Designing a minibinder for mitochondrial ribosomal protein mL53

How can a helical binder cover greasy side chains while also satisfying the exposed backbone of a neighboring strand? That is the problem posed by this site on large ribosomal subunit protein mL53 from Neoptera.

The target sequence: MSVPFQGVLKRSGGITAAIAKQLRTLTLKPVNKVSIKFDPFHHKIEQTRYFMHYITAPKVQKTNLACKFKTEVICDRSDPIVTFKLANGDEVIFKSANLSVLEMFKLYNKHITVLAPKETETAPPIVTKSVKKTTGTKSQPKKK

The 63-residue starting binder: PSEEEIEELERQFVEFFQELRENPEKFNKLFGGNFSENEIQIYILYLAFRGSEFIEKLKKARQ

Folding the sequences together gives this model.
């Protein structure tokens, strides 16, 4: 069994770094329930296992402590299904046997994270100086 | 261990977690904790994946 990592910057970190990048922005705030139905002995379960490992991590759970997780373990060799029941009433369903972990996180961020109401939009407090000094109309108060 | 015996082990493995999912008191008694339902669902997920990896290695070792 050969040993490891020889200091190549991209060799071992490329996929893991890409996943970590997706996880930085990922939030469960739009999600009321995450459900997984899976056969642990399914021949294509590996990417689903990794996806669920990351999505259940404490850092991700802290983004929405009210989000419910439901796990259904089956033994009929059916393809795994991950379902996100959103707060807006929609459902997002991943047929995860056919998706990589990175693809699933990209899809999640594209379709679910964008729905997060992280903070109330406030009007920008000010405009910068550049905008208005060029109006240059420190001109006179006019009278009419 | 035959293929039939492994399949039965796999089925019993799954049935165990199906029962625990439905019975949080049984889960807490067995694992000596005071886990919430949500924590139990996540823990079952972890245990099912870890245990299945072990059984899959046994199957490959026989091949």
């Amino acid at each position: 069994m050969s040993v490891p990592f020889q200091g190549v910057l991209k060799r071992s970190g490329g996929i893991t770094a890409a996943i970590a990048k997706q996880l930085r922005t990922l939030t469960l705030k739009p999600v009321n329930k995450v459900s997984i139905k899976f056969d642990p002995f399914h021949h294509k379960i590996e990417q689903t296992r990794y996806f669920m490992h990351y999505i259940t991590a404490p850092k991700v759970q802290k983004t929405n402590l009210a989000c419910k997780f439901k796990t259904e373990v089956i033994c009929d060799r059916s393809d795994p299904i991950v379902t996100f029941k959103l707060a807006n009433g929609d459902e997002v369903i991943f047929k995860s046997a056919n998706l990589s972990v990175l693809e699933m996180f990209k899809l999640y961020n594209k379709h679910i994270t964008v729905l997060a109401p992280k903070e109330t939009e406030t009007a920008p407090p000010i405009v910068t100086k550049s905008v208005k000094k060029t109006t240059g109309t420190k001109s006179q108060p006019k009278k009419k | 261990p035959s293929e039939e015996e492994i399949e039965e082990l796999e089925r019993q493995f799954v049935e165990f977690f199906q029962e625990l999912r439905e019975n949080p008191e049984k889960f807490n008694k067995l694992f000596g904790g005071n886990f919430s339902e949500n924590e139990i669902q996540i823990y079952i997920l972890y245990l099912a994946f870890r245990g299945s990896e072990f059984i899959e290695k046994l199957k490959k070792a026989r091949q």

The binder meets the site with its first and third helices. Nothing here was tested at the bench: all structures and binding effects are model predictions. Each variant is compared with the parent sequence, the best design up to that point, and mutations always refer to the binder.

1. What does a phenol ring do amid the hydrophobic contacts? Leu45→Tyr replaces a third-helix residue lying against the target's Ile36, Phe38, Met52 and Thr71. Predicted affinity decreases. Tyrosine hydrogen-bonds to the backbone of target Arg49 but leaves Ile36 and Thr71, suggesting a poorer fit to this patch.

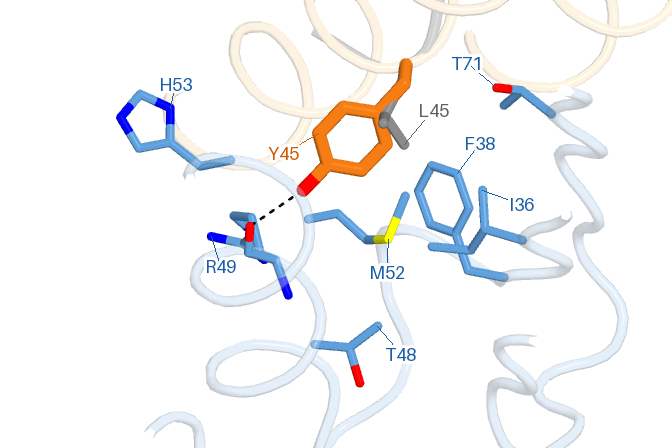
Leu45→Tyr near target Ile36, Phe38, Met52 and Thr71, with the old side chain gray, the new one orange and target residues blue. Each close-up shows one of several predicted models, with close polar atoms joined by dashes; the description keeps to bonds found in a majority of the models.

2. Does amide length matter beside the strand? Gln41→Asn shortens a third-helix residue that touches target Phe69 and Lys70 and hydrogen-bonds to Thr71. The calculation favors it, and it joins the parent sequence. Asparagine keeps those contacts and adds a hydrogen bond to Phe69's backbone, perhaps because its shorter reach suits the spacing.

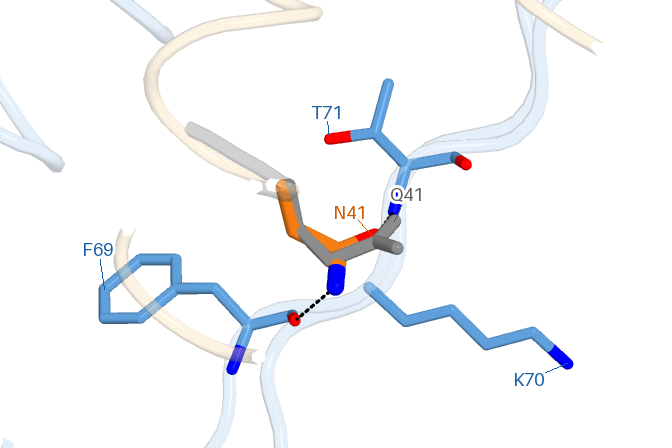
Gln41→Asn beside target Phe69, Lys70 and Thr71.

3. Can residues outside the interface have an effect? Phe35→Leu/Glu39→Ile alters a loop position and a third-helix position, neither in steady contact with the target. The pair is predicted to diminish binding. Neither replacement gains a steady contact, and the interface offers no clear explanation.

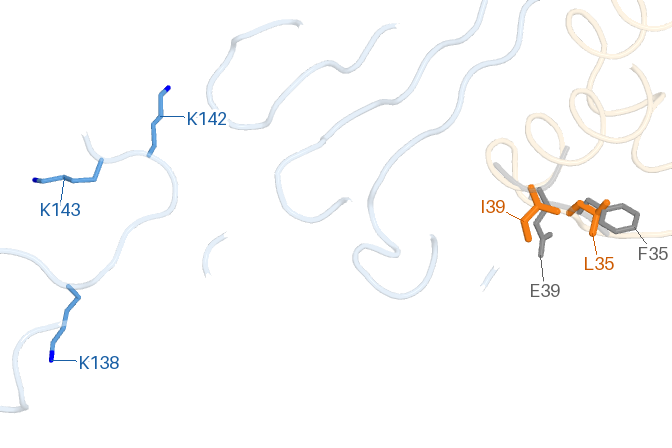
Phe35→Leu/Glu39→Ile with target Lys138, Lys142 and Lys143.

4. What if two polar contacts change along with the loop? In Glu10→Thr/Phe35→Leu/Asn38→Tyr, first-helix Glu10 starts out touching target Phe41 and pairing with Arg77, while third-helix Asn38 bonds to the backbone of target Cys67 and Phe69. Predicted affinity decreases sharply. Tyr38 bonds to target Gln61 instead, and Thr10 loses the salt bridge. Either loss could contribute.

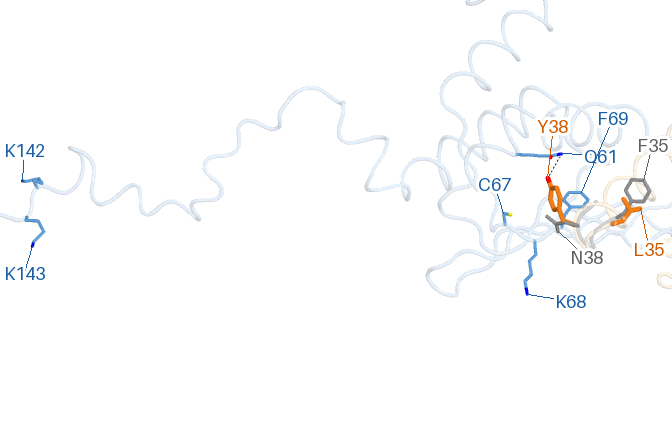
Asn38→Tyr and Phe35→Leu with target Gln61, Cys67, Lys68 and Phe69.

5. How do hydroxyls fare on the third helix? Ile42→Thr/Phe49→Tyr changes one residue resting on target Phe69 and another touching target Phe38, Ile45 and Arg49. The calculation strongly disfavors this variant. Thr42 trades its packing for a hydrogen bond to target Gln61, and Tyr49 retains only Arg49. Lost hydrophobic contact is the likely cost.

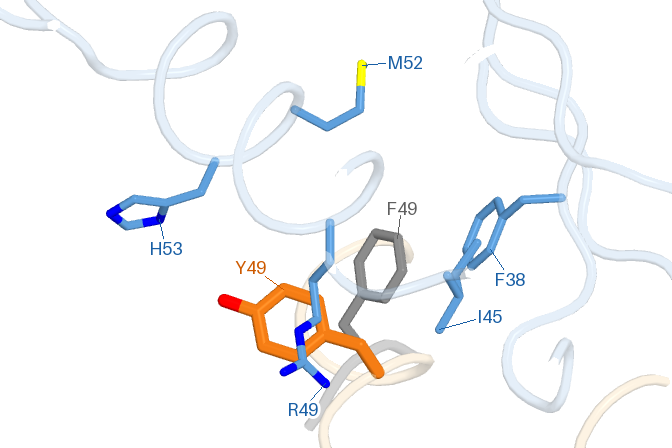
Phe49→Tyr among target Phe38, Ile45, Arg49 and Met52.

6. What happens when two charges are removed? Arg50→Ala/Glu53→Met replaces a third-helix arginine with no steady partner and a glutamate salt-bridged to target Arg49. The change is predicted to boost binding, so both mutations carry forward. Met53 lies against Arg49, plausibly along its nonpolar stem, and binder Tyr46 gains hydrogen bonds to target Thr56. Which mutation helps is unresolved.

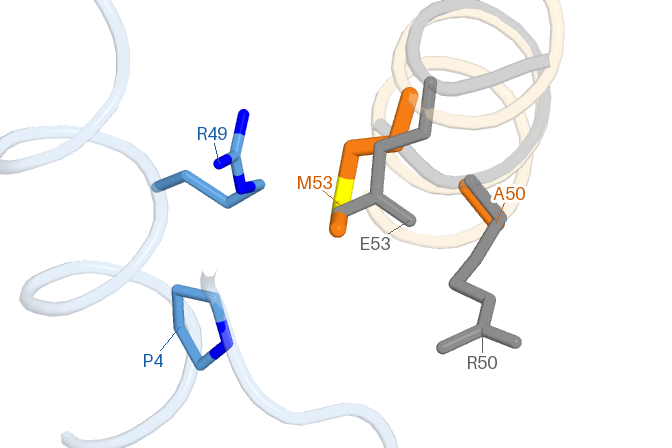
Glu53→Met/Arg50→Ala with target Pro4 and Arg49.

7. Do charges farther along that helix count? Glu56→Ala/Lys57→Glu affects a residue that grazes target Phe41 and one with no regular contact. The variant is disfavored by the calculation. Neither new side chain engages the target, and although binder Ser52 gains a bond to target Pro40's backbone, the contacts leave the decline unexplained.

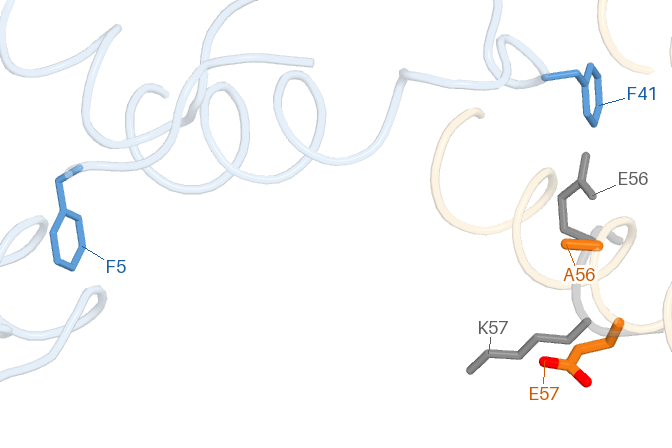
Glu56→Ala/Lys57→Glu with target Phe5 and Phe41.

8. How do a ring and an acid compare with branched hydrocarbons? Val14→Tyr/Ile42→Glu replaces a first-helix valine nestled among target Pro40, Phe41, Val73, Ile74 and Cys75, plus the isoleucine on target Phe69. Predicted affinity decreases greatly. Tyr14 bonds to target Asp39 and Arg77, and Glu42 to Gln61, but binder Gln18 and Arg21 lose their bonds to the strand backbone. The bulky ring may displace the first helix.

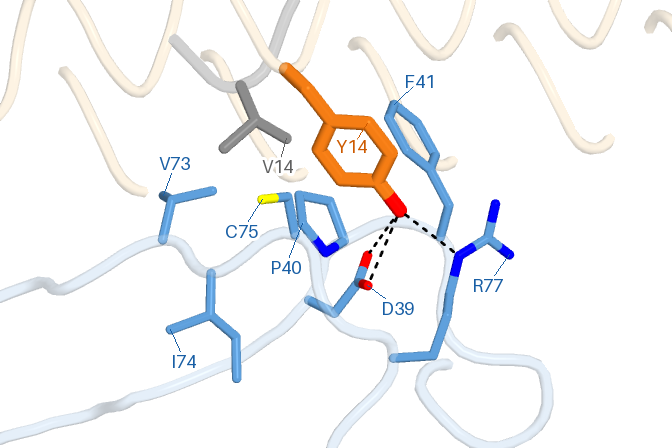
Val14→Tyr near target Asp39, Pro40, Phe41, Val73 and Arg77.

9. What about an isomer and a neighboring amine? Leu45→Ile/Tyr46→Lys changes the leucine on the hydrophobic patch and the tyrosine bonded to target Thr56. This pair is favored by the calculation and is kept. Ile45 holds target Ile36, Met52 and Thr71 but releases Phe38, while Lys46 still bonds to Thr56's backbone. Binder Asn41 loses its bond to target Phe69, yet it and Ile44 now pack against Thr71, hinting at a snugger seat.

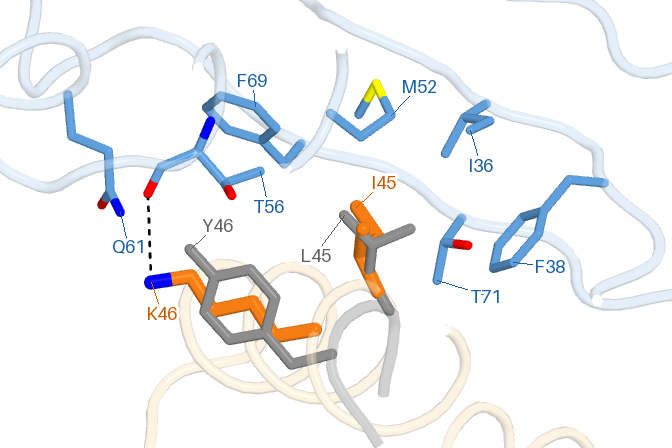
Leu45→Ile/Tyr46→Lys with target Ile36, Phe38, Met52, Thr56 and Thr71.

10. What follows from shortening three side chains? In Gln18→Asn/Arg21→Ala/Glu56→Ala, the original first-helix residues bond to the backbone of target Val73 and Thr71, respectively, and Glu56 brushes target Phe41. The trio is predicted to diminish binding substantially. Asn18 keeps its bond, whereas Ala21 cannot, making the missing arginine a suspect. However, Glu56→Ala also appeared in a disfavored variant.

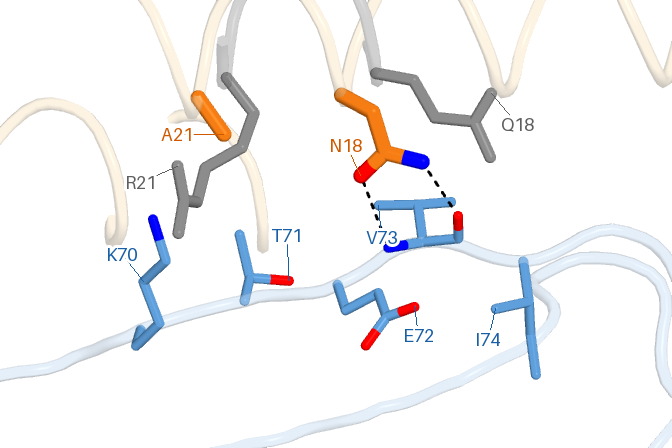
Gln18→Asn/Arg21→Ala along target Lys70, Thr71, Glu72 and Val73.

11. How does the site respond to two more aromatics? Glu10→Trp/Asn38→Tyr replaces the partner of target Arg77 and the amide bonded to target Cys67 and Phe69. The calculation disfavors it heavily. Trp10 spreads over target Pro40, Phe41, Val73 and Cys75, but the pose shifts and binder Phe13 loses its packing. Tyr38 again swaps backbone bonds for target Gln61, probably a poor exchange.

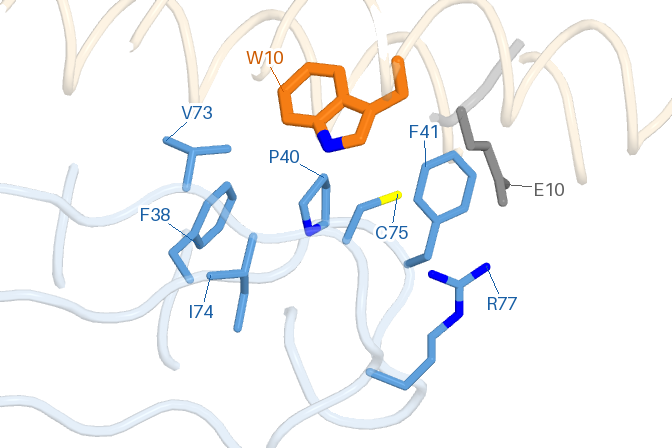
Glu10→Trp near target Pro40, Phe41, Val73, Cys75 and Arg77.

12. Does it matter whether two acids stay acidic? Glu10→Gln/Glu56→Arg changes the glutamate paired with target Arg77 and the one skimming target Phe41. Predicted affinity is essentially unchanged, so the parent sequence stays. Gln10 hydrogen-bonds to Arg77, and Arg56 reaches the backbone of target Pro40 and His42. The salt bridge may be dispensable, or the mutations may offset each other.

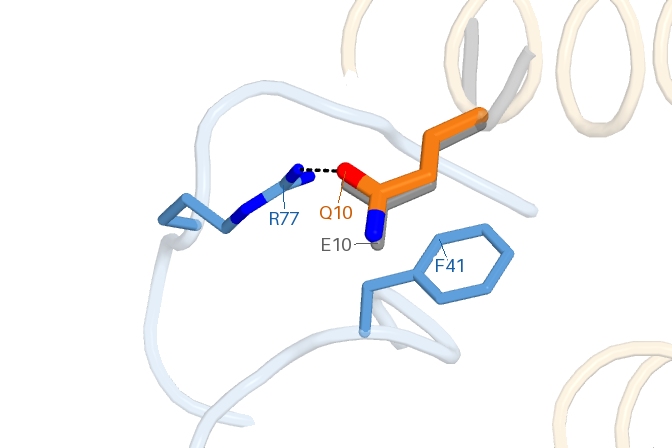
Glu10→Gln beside target Phe41 and Arg77.

13. What does rearranging small residues do? Gln18→Asn/Gly51→Ala/Ser52→Gly alters the amide bonded to target Val73, a third-helix glycine without steady contacts, and the serine against target Pro40 and Phe41. Predicted affinity increases, and all three enter the parent sequence. Asn18 preserves its backbone bond, Ala51 meets Phe41, and binder Ala48 gains Pro40 and Val73. Trimming the serine may let the helix settle closer, though no mutation is tested alone.

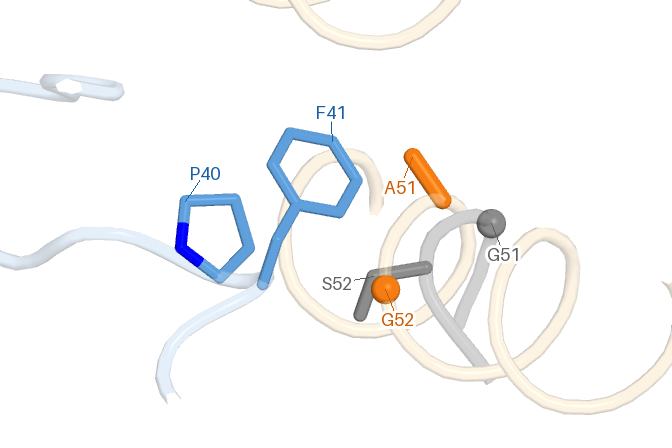
Ser52→Gly/Gly51→Ala beside target Pro40 and Phe41.

14. How does a long cation behave on the hydrophobic patch? Ile45→Arg replaces the residue touching target Ile36, Met52 and Thr71. It is predicted to diminish binding. Arginine reaches target Phe38 and bonds to Thr56 but abandons Ile36, as tyrosine did. This position seems to prefer a compact hydrocarbon.

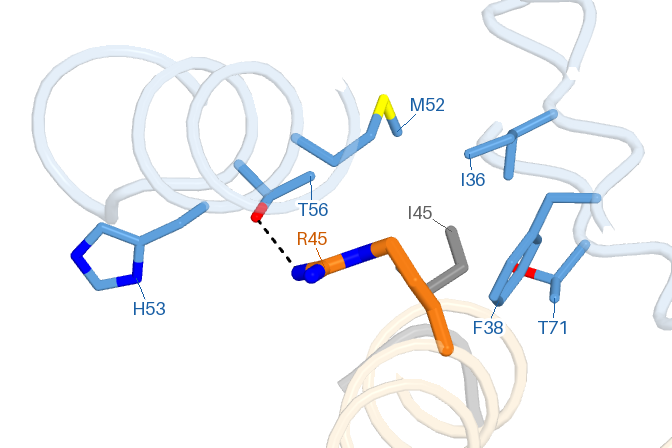
Ile45→Arg among target Ile36, Phe38, Met52, Thr56 and Thr71.

15. What if the strand meets different polar groups? Arg21→Tyr/Asn38→Asp changes the residues bonded to the target backbone at Thr71 and at Cys67 and Phe69. The calculation disfavors this by a wide margin. Tyr21 bonds to target Lys70 instead, and binder Glu37 loses its salt bridge to that lysine. Asp38 keeps the Phe69 bond but loses Cys67, plausibly because a carboxylate cannot donate a hydrogen bond.

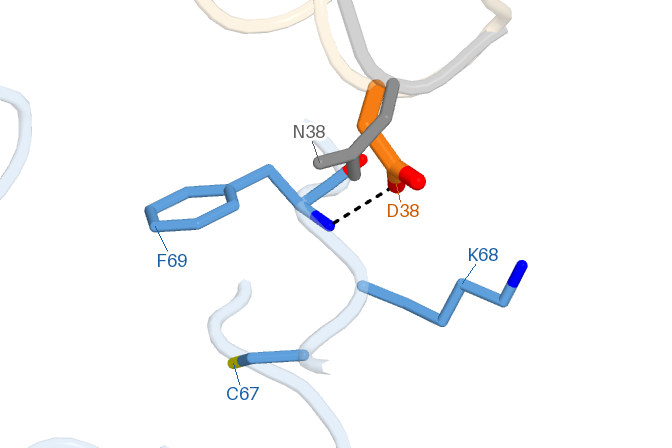
Asn38→Asp beside target Cys67, Lys68 and Phe69.

16. How sensitive is the periphery? Glu15→Ala/Ile44→Val/Lys57→Glu changes two residues without steady contacts and a third-helix isoleucine touching target Thr71. Predicted binding hardly moves, and the parent sequence stands. Val44 still reaches Thr71, so the extra carbon appears unnecessary.

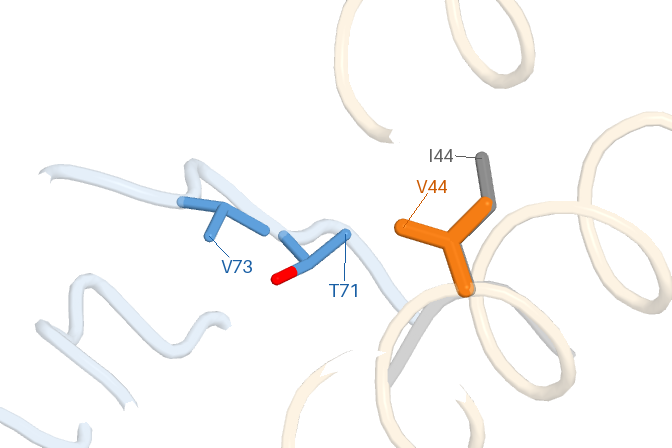
Ile44→Val near target Thr71 and Val73.

The best design is variant 13, combining Gln18→Asn/Gln41→Asn/Leu45→Ile/Tyr46→Lys/Arg50→Ala/Gly51→Ala/Ser52→Gly/Glu53→Met. Its interface is confidently modelled, and its predicted binding is far better than the starting binder's.

Its sequence: PSEEEIEELERQFVEFFNELRENPEKFNKLFGGNFSENEINIYIIKLAFAAGMFIEKLKKARQ

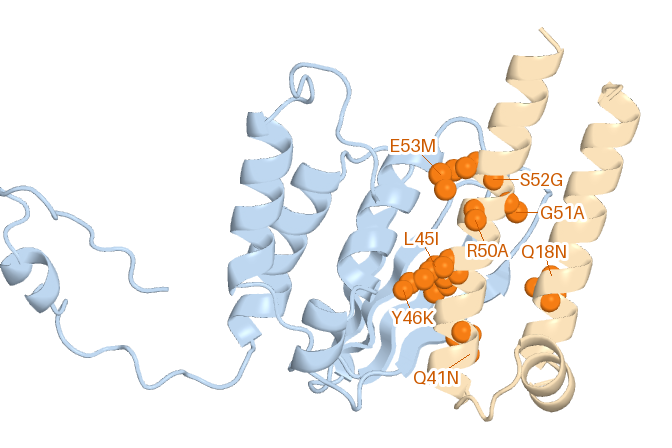
The whole final complex, with the target pale blue, the binder pale orange and side chains that differ from the start as orange spheres.

So what does this target want? The predictions favor binder side chains that hydrogen-bond to the target backbone from Cys67 to Val73: asparagines at 18, 38 and 41, and arginine at 21. They also favor hydrocarbon packing, with binder Val14 on target Val73 through Cys75, Ile42 on Phe69, Ile45 on Ile36 and Met52, and Phe49 on Phe38. Small residues at binder positions 48, 51 and 52 appear to suit target Pro40 and Phe41, while binder Glu10 and Met53 meet target Arg77 and Arg49.

The predictions argue against tyrosine or arginine at binder position 45. With less certainty, since the mutations came in groups, they discourage large rings at 10, 14 and 38, polar replacements at 42 and 49, and removing Arg21 or Asn38. Here a new hydrogen bond seldom makes up for lost packing or a lost bond to the strand backbone.